Designing a nanobody against Macrococcus PtpB

The target is the low molecular weight protein-tyrosine-phosphatase PtpB from Macrococcus.

Target sequence: MEVVFVCTGNTCRSPMAESIAKSLNTKHIFSSAGLYAQEGHPVSKHAAAIIEQEGLQPATQSHQFDAVDSEKDLILTMTNSHKLQIKSLYPESNVYTLKEYAMNENGDISDPYGGDFLVYSDTYNELSYYIREMLQKLDR

Starting nanobody, numbered sequentially rather than by an antibody scheme: QLQLVESGGGLVQAGGSLRLSCTASGSADVMGWFRQGPGKEREFVAVIQRIGGRTYYVDSVKGRFTISRDNAKNTLYLQMNSLKSEDTAVYYCAAYSKAAGARTYWGKGTRVTVSS

The predicted pose of the binder on its target:
């Protein structure tokens, strides 16, 4: 399956999600995008440091979510607001929040933007938990 | 609200060792050390998570510094070996707690001076 993780700028949460998923599973194709991203920006400094120190496969540079992404097999958003925006623009898209898909939970993945390294570390733990659960569900 | 109290700073010769401690008034999900050298911005040094004990270090201290924590005592440690003059800074304890308002709390700092 092709799975795309979506946040706002595609420099913090969704690149970490892409990197975690790629490193845990080689059966599926993982990517990330942002609803309001500039193309070709690197992953934020703190996210990049975590990816490197965890020995994960690197995430791609930032990418603006487009019509090609809307047609992927599964769209997993960091927040409910992202999900609603994608549904509004692309009503036929197969979109869920990550928490909803992985665990049937309401809620958003915490936004570490502007935060210190401790905040990014906590967000990484949250993402790692839900992505492991998502992968188990995906392979059923 | 968390209160953090650092100790163990001091003057040490290059190549020497020093151990910092920080006691928190309560449990924290992530704890870490930051430092601020003269005329510089505060920078990340090391972080340790409560669950699983996962650690992260800035490249300049890898192999020389070891972060650890005792969760039963709410205490954070930094063992600093092979100290260099560039390690001279005020070292701050930091703790992040979702239960204490989902924010990072800071200690007042402890000074480390490494002489040549």
């Amino acid at each position: 399956m092709e799975v795309v993780f979506v946040c706002t700028g595609n420099t913090c949460r969704s690149p970490m999600a892409e990197s975690i998923a790629k490193s845990l599973n080689t059966k599926h194709i993982f990517s990330s995008a942002g609803l309001y991203a500039q193309e070709g920006h690197p992953v934020s400094k703190h996210a990049a440091a975590i990816i490197e120190q965890e020995g994960l496969q690197p995430a791609t540079q930032s990418h603006q979510f487009d019509a090609v992404d809307s047609e992927k097999d599964l769209i997993l958003t960091m927040t409910n607001s992202h999900k609603l925006q994608i549904k509004s623009l692309y009503p036929e898209s197969n979109v869920y929040t990550l928490k909803e898909y992985a665990m049937n939970e309401n809620g958003d993945i915490s936004d570490p933007y502007g935060g210190d390294f401790l905040v990014y570390s906590d967000t990484y733990n949250e993402l790692s938990y839900y992505i492991r659960e998502m992968l188990q569900k995906l392979d059923r | 609200q968390l209160q953090l109290v650092e100790s163990g700073g001091g003057l040490v010769q290059a190549g020497g060792s020093l151990r910092l401690s920080c006691t928190a008034s309560g449990s924290a999900d992530v704890m870490g050390w930051f430092r601020q050298g003269p005329g510089k911005e505060r920078e990340f040094v090391a972080v340790i998570q409560r669950i699983g004990g996962r650690t992260y270090y800035v490249d300049s201290v890898k192999g020389r510094f070891t972060i650890s924590r005792d969760n039963a005592k709410n205490t954070l440690y930094l063992q600093m070996n092979s100290l260099k003059s560039e390690d001279t800074a005020v070292y701050y304890c930091a703790a992040y707690s979702k239960a204490a308002g989902a924010r990072t709390y800071w200690g007042k700092g402890t000074r480390v001076t490494v002489s040549s």

Every structure and outcome here is computed, and none comes from a measurement.

What does the swap K98R do to the starting nanobody? The two come out level in the prediction, so the starting design remains the parent, the best so far and the base for the next trial. Arginine keeps lysine's salt bridge to target D122 and adds one to E126, while binder R54 ends up near the like-charged target R132. The gain and the repulsion may offset each other.

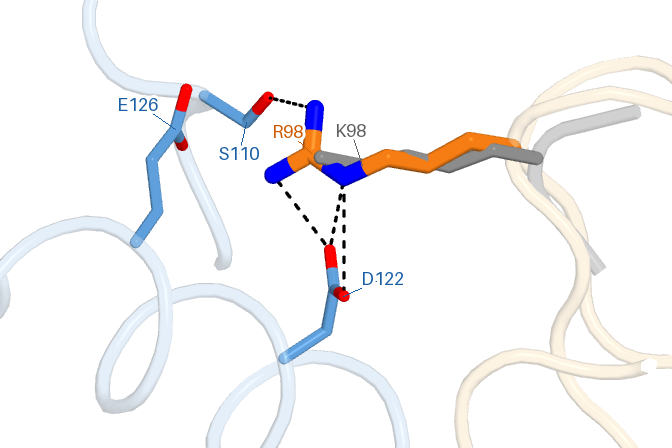
K98R is shown with the old side chain in gray, the new one in orange, and target S110, D122 and E126 in blue. Only one of the repeated predictions is pictured each time, with dashes for its possible hydrogen bonds; the discussion ignores those that don't recur across predictions.

How does the nanobody fare with R54N? It falls far behind in the prediction. The parent's R54 lies against target E54 and forms a salt bridge with it, whereas the variant cannot be placed on the target with confidence. Asparagine is shorter and uncharged, which suggests that this site needs arginine's reach, its charge or both.

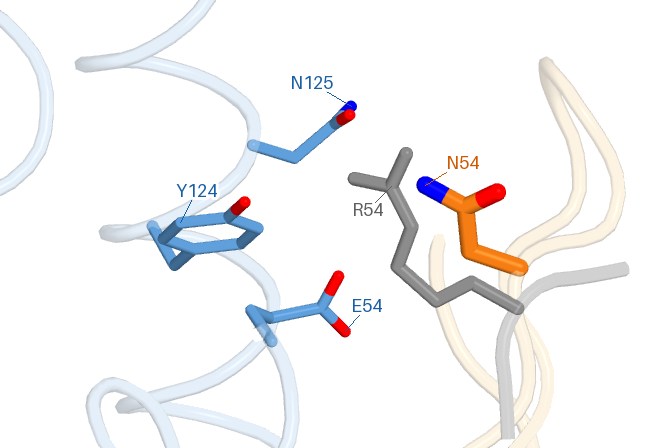
R54N is shown with target E54, Y124 and N125.

What follows from making V30R and M31L together? The pair comes out far behind, with no reliable predicted placement. In the parent, V30 rests on target L118 and D122, and M31 only grazes L118. A long, charged arginine may fit poorly beside that leucine, but the trial cannot separate the swaps.

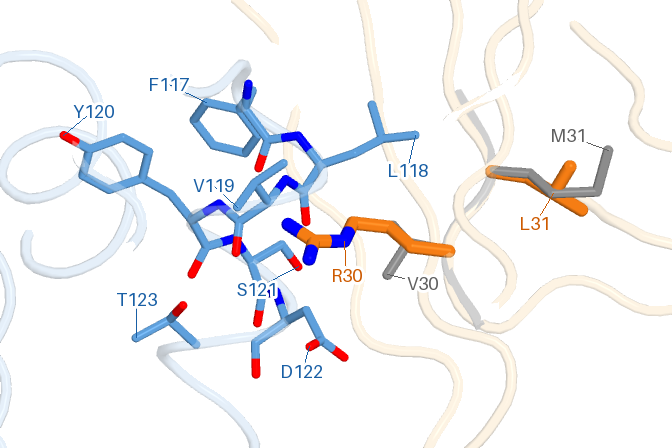
V30R and M31L are laid onto the parent's pose beside target residues F117 through T123.

Where does D29N leave the design? It comes out ahead in the prediction and becomes the parent. Both side chains only brush target D122, so the benefit may come from removing a negative charge near an acidic surface. Elsewhere, binder K98 gains a salt bridge to target E126, and binder Q49 loses its hydrogen bond to target N125.

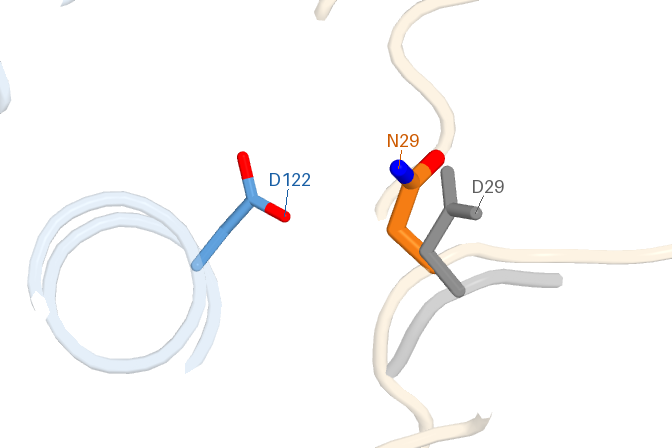
D29N is shown beside target D122.

How do V30Y, Q49T and Y56L compare with this parent? The prediction puts them far behind and yields no trustworthy arrangement. All three replace interface residues: V30 meets target L118 and D122, Q49 hydrogen-bonds to target S121, and Y56 lies across target I50, Q53, E54 and F117, with a hydrogen bond to E54. Crowding at binder position 30, shorter reach at 49 or loss of the ring and hydroxyl at 56 could each contribute.

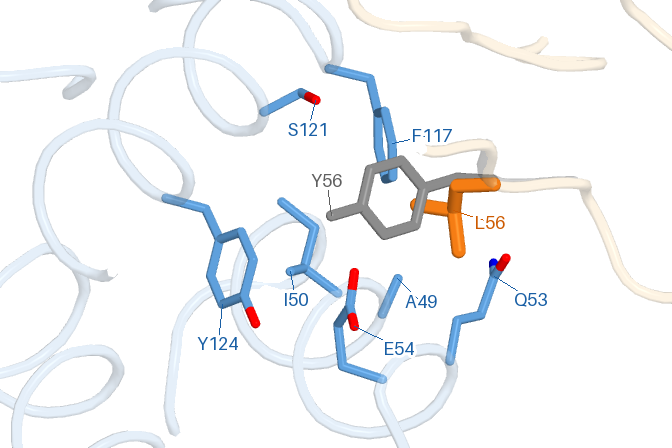
Y56L is laid onto the parent's pose among target residues including I50, Q53, E54 and F117.

What happens with V47A, Y56I and Y96F? This variant lands far behind in the prediction. Binder V47 sits against target F117 and L118, but alanine hardly reaches L118. I56 keeps target Q53 and F117 while giving up I50 and E54, and F96 keeps target V119 and D122 while giving up L118. Binder Q49 also loses a hydrogen bond to target S121, and binder A94 loses contact with L118. Together, the smaller side chains seem to leave the target's hydrophobic patch less well covered.

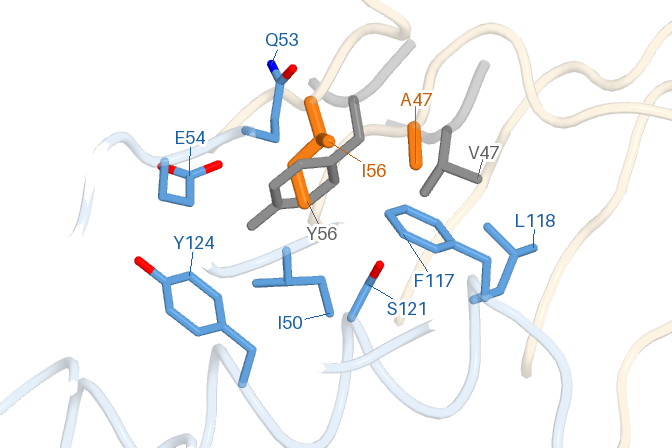
Y56I and V47A are shown with target residues including Q53, E54, F117 and L118.

What is the effect of V30L with R54S? The design comes out behind in the prediction. L30 meets target S121 and D122 in place of valine's L118 and D122, and S54 has no lasting contact to replace the salt bridge to target E54. Binder Q49 regains a hydrogen bond to target N125 but loses its packing there and its bonds to S121. The missing bridge fits the R54N result, although leucine may share the blame.

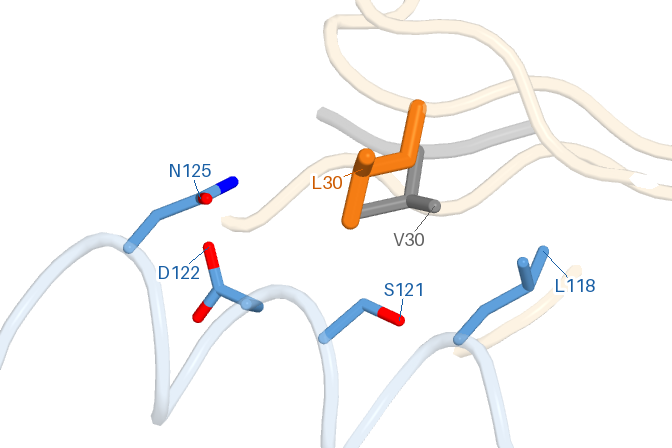
V30L is shown with target L118, S121, D122 and N125.

How does N29Y turn out? It trails far behind in the prediction, and its position on the target is uncertain. The parent's N29 only skims target D122, so the contacts do not explain a drop this large. Tyrosine's bulk may disturb the binder's loop or its approach to the target. Being uncharged is evidently not enough here.

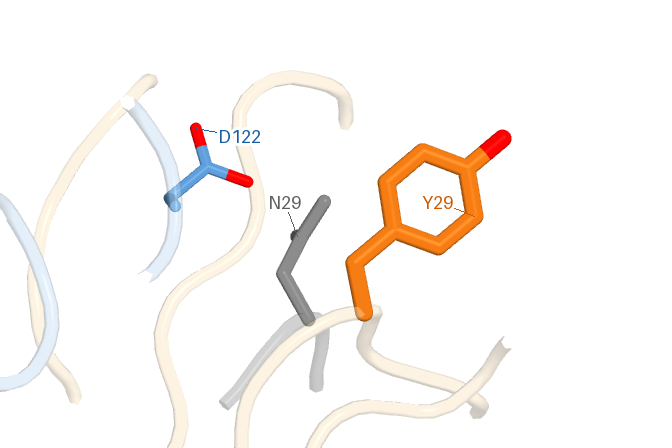
N29Y is shown next to target D122.

What comes of combining T55I, K98R and A100L? The combination moves ahead in the prediction, and all three swaps join N29 in the parent. Like threonine, I55 only grazes target Q53, and neither residue at binder position 100 holds a contact. R98 keeps the salt bridges to target D122 and E126, though it nears the positive target K99, and binder F34 gains packing against target D116. These small changes do not clearly explain the gain, and no single swap can be credited, especially as K98R alone makes no difference in the starting design.

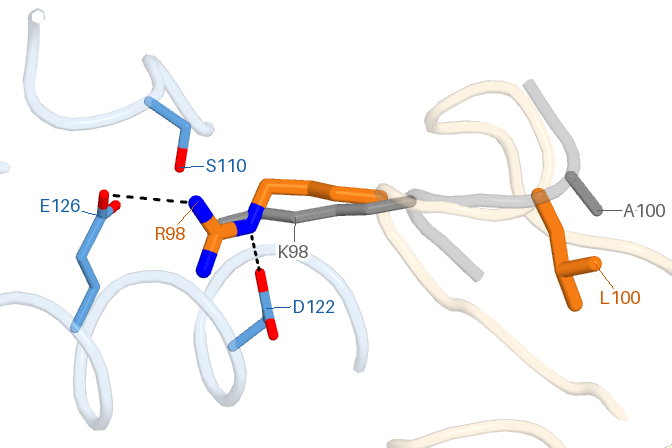
K98R and A100L are shown with target S110, D122 and E126.

What if N29D and I55T restore the starting residues at those positions? The variant drops behind in the prediction. N29 has no steady contact in this parent, but aspartate puts a negative charge close to target D122. Binder position 55 brushes target Q53 either way. Repulsion would agree with the earlier D29N result, though I55T may also contribute.

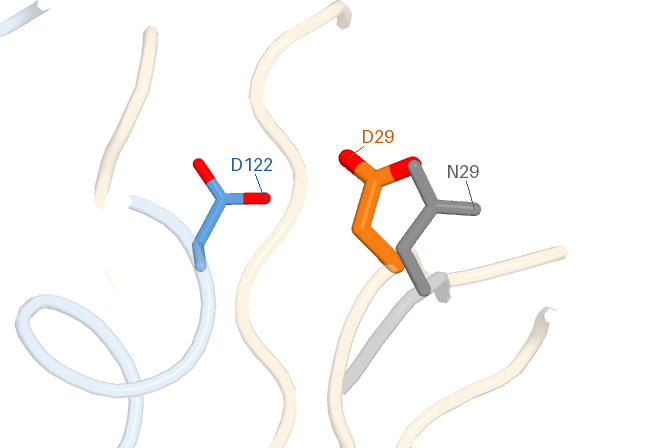
N29D is shown beside target D122.

How does the parent respond to R98W? The variant comes out far behind in the prediction. Tryptophan makes only glancing contact with target D122, and the salt bridges to D122 and E126 are gone. Since lysine and arginine both serve here, positive charge appears to matter more than relief from the nearby target K99.

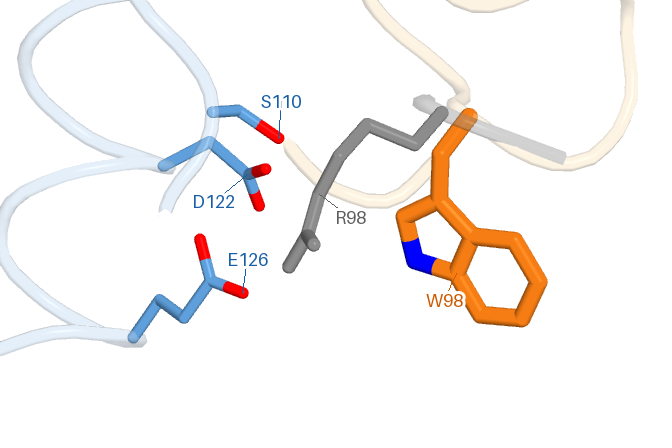
R98W is shown with target S110, D122 and E126.

Where do V30A and T104Y place the design? They put it far behind in the prediction, without a dependable pose. The parent's V30 covers target L118 and D122, while its T104 nestles against target D116 and hydrogen-bonds to it. Alanine may leave a gap, and tyrosine may be too long to reproduce threonine's bond, but neither swap is tested alone.

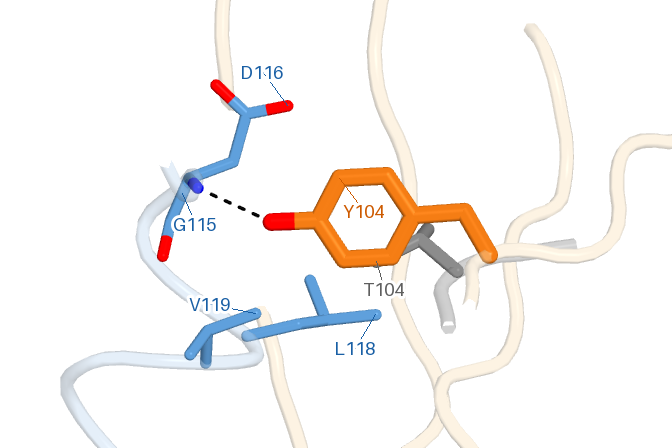
T104Y is shown with target G115, D116, L118 and V119.

What do V30I and Q49F do together? They come out ahead in the prediction, and both pass into the parent. I30 retains target L118 and D122 and adds S121. Unlike the leucine tried earlier, it extends valine while keeping its branch near the backbone. F49 gives up glutamine's hydrogen bonds to target S121 and N125 and lies against those residues instead. New hydrogen bonds join binder R54 to target N125 and binder Y96 to target D122, while binder F34 trades target D116 for F117. Fuller packing along this target helix may outweigh the lost bonds, though the credit belongs to the pair.

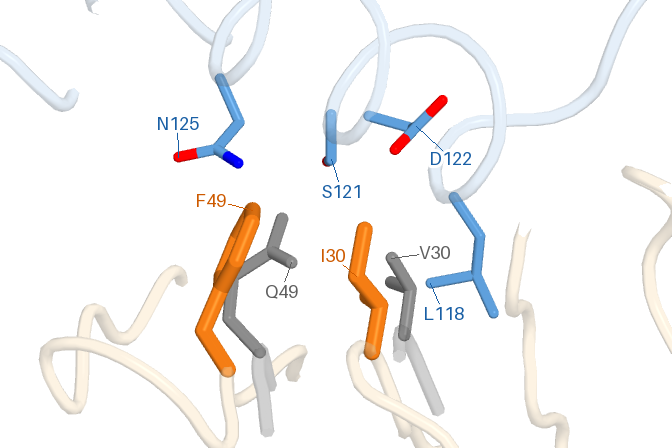
V30I and Q49F are shown with target L118, S121, D122 and N125.

How does a variant with I30V, A99S and L100G fare? The prediction places it behind the parent. Valine loses isoleucine's contact with target S121, and target D122 loses both its hydrogen bond from binder Y96 and its packing with binder R98. Binder positions 99 and 100 have no steady target contact before or after. The result fits a useful role for I30, but serine and glycine could also loosen the loop that carries R98.

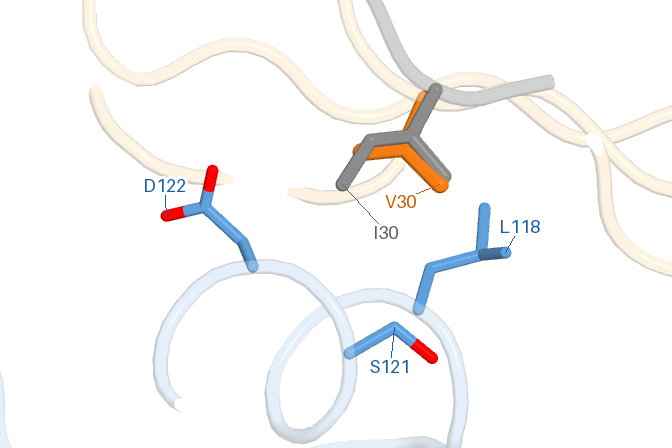
I30V is shown with target L118, S121 and D122.

What results from N29H, Y56I and Y96M? The design comes out far behind in the prediction, and no pose can be trusted. The parent's N29 holds no steady contact, but its Y56 lies on target Q53, E54 and F117, and its Y96 on target L118, V119 and D122. The tyrosines also hydrogen-bond to E54 and D122, respectively. Losing their rings and hydroxyls is a plausible cause, although histidine may add to it, given the N29Y result.

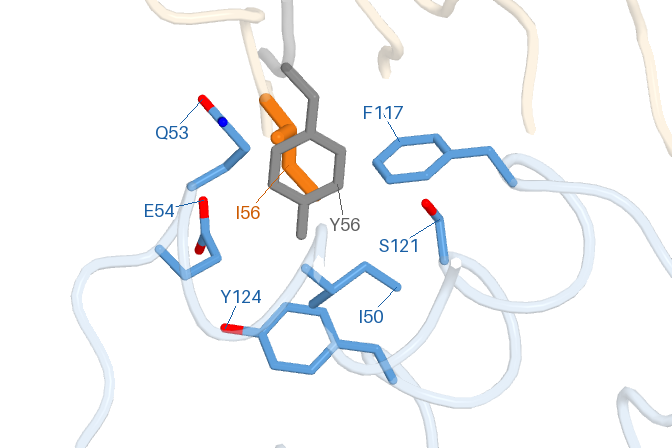
Y56I is shown with target residues including Q53, E54 and F117.

The best design overall carries D29N, V30I, Q49F, T55I, K98R and A100L. It comes out far ahead of the start in the prediction, with a confidently modelled interface.

Final sequence: QLQLVESGGGLVQAGGSLRLSCTASGSANIMGWFRQGPGKEREFVAVIFRIGGRIYYVDSVKGRFTISRDNAKNTLYLQMNSLKSEDTAVYYCAAYSRALGARTYWGKGTRVTVSS

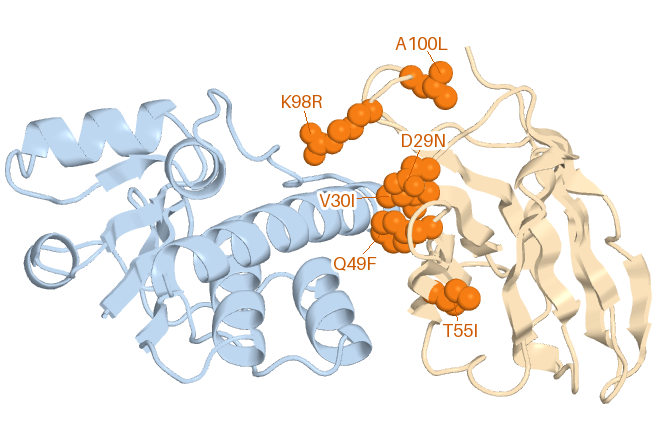
The whole final complex is shown with the target in pale blue, the binder in pale orange and the side chains that differ from the start as orange spheres.

The predictions favor a binder that covers target F117 and L118 with hydrophobic side chains, here I30, F34, F44, V47 and Y96, and extends that packing to target S121 and N125 with the pair I30 and F49. Around this patch they favor positive charges facing the target's acids: binder R54 for target E54, and arginine or lysine at binder position 98 for target D122 and E126. They also favor keeping binder Y56, Y96 and T104, which both pack and hydrogen-bond at target E54, D122 and D116, respectively, although these are changed only in combinations.

At binder position 29, the predictions prefer small, neutral asparagine to acidic aspartate or bulky tyrosine. They argue against removing the positive charge at 54 or 98. With less certainty, because the swaps come in groups, they also argue against shrinking V47, Y56 or Y96, enlarging T104, or straying from isoleucine or valine at position 30.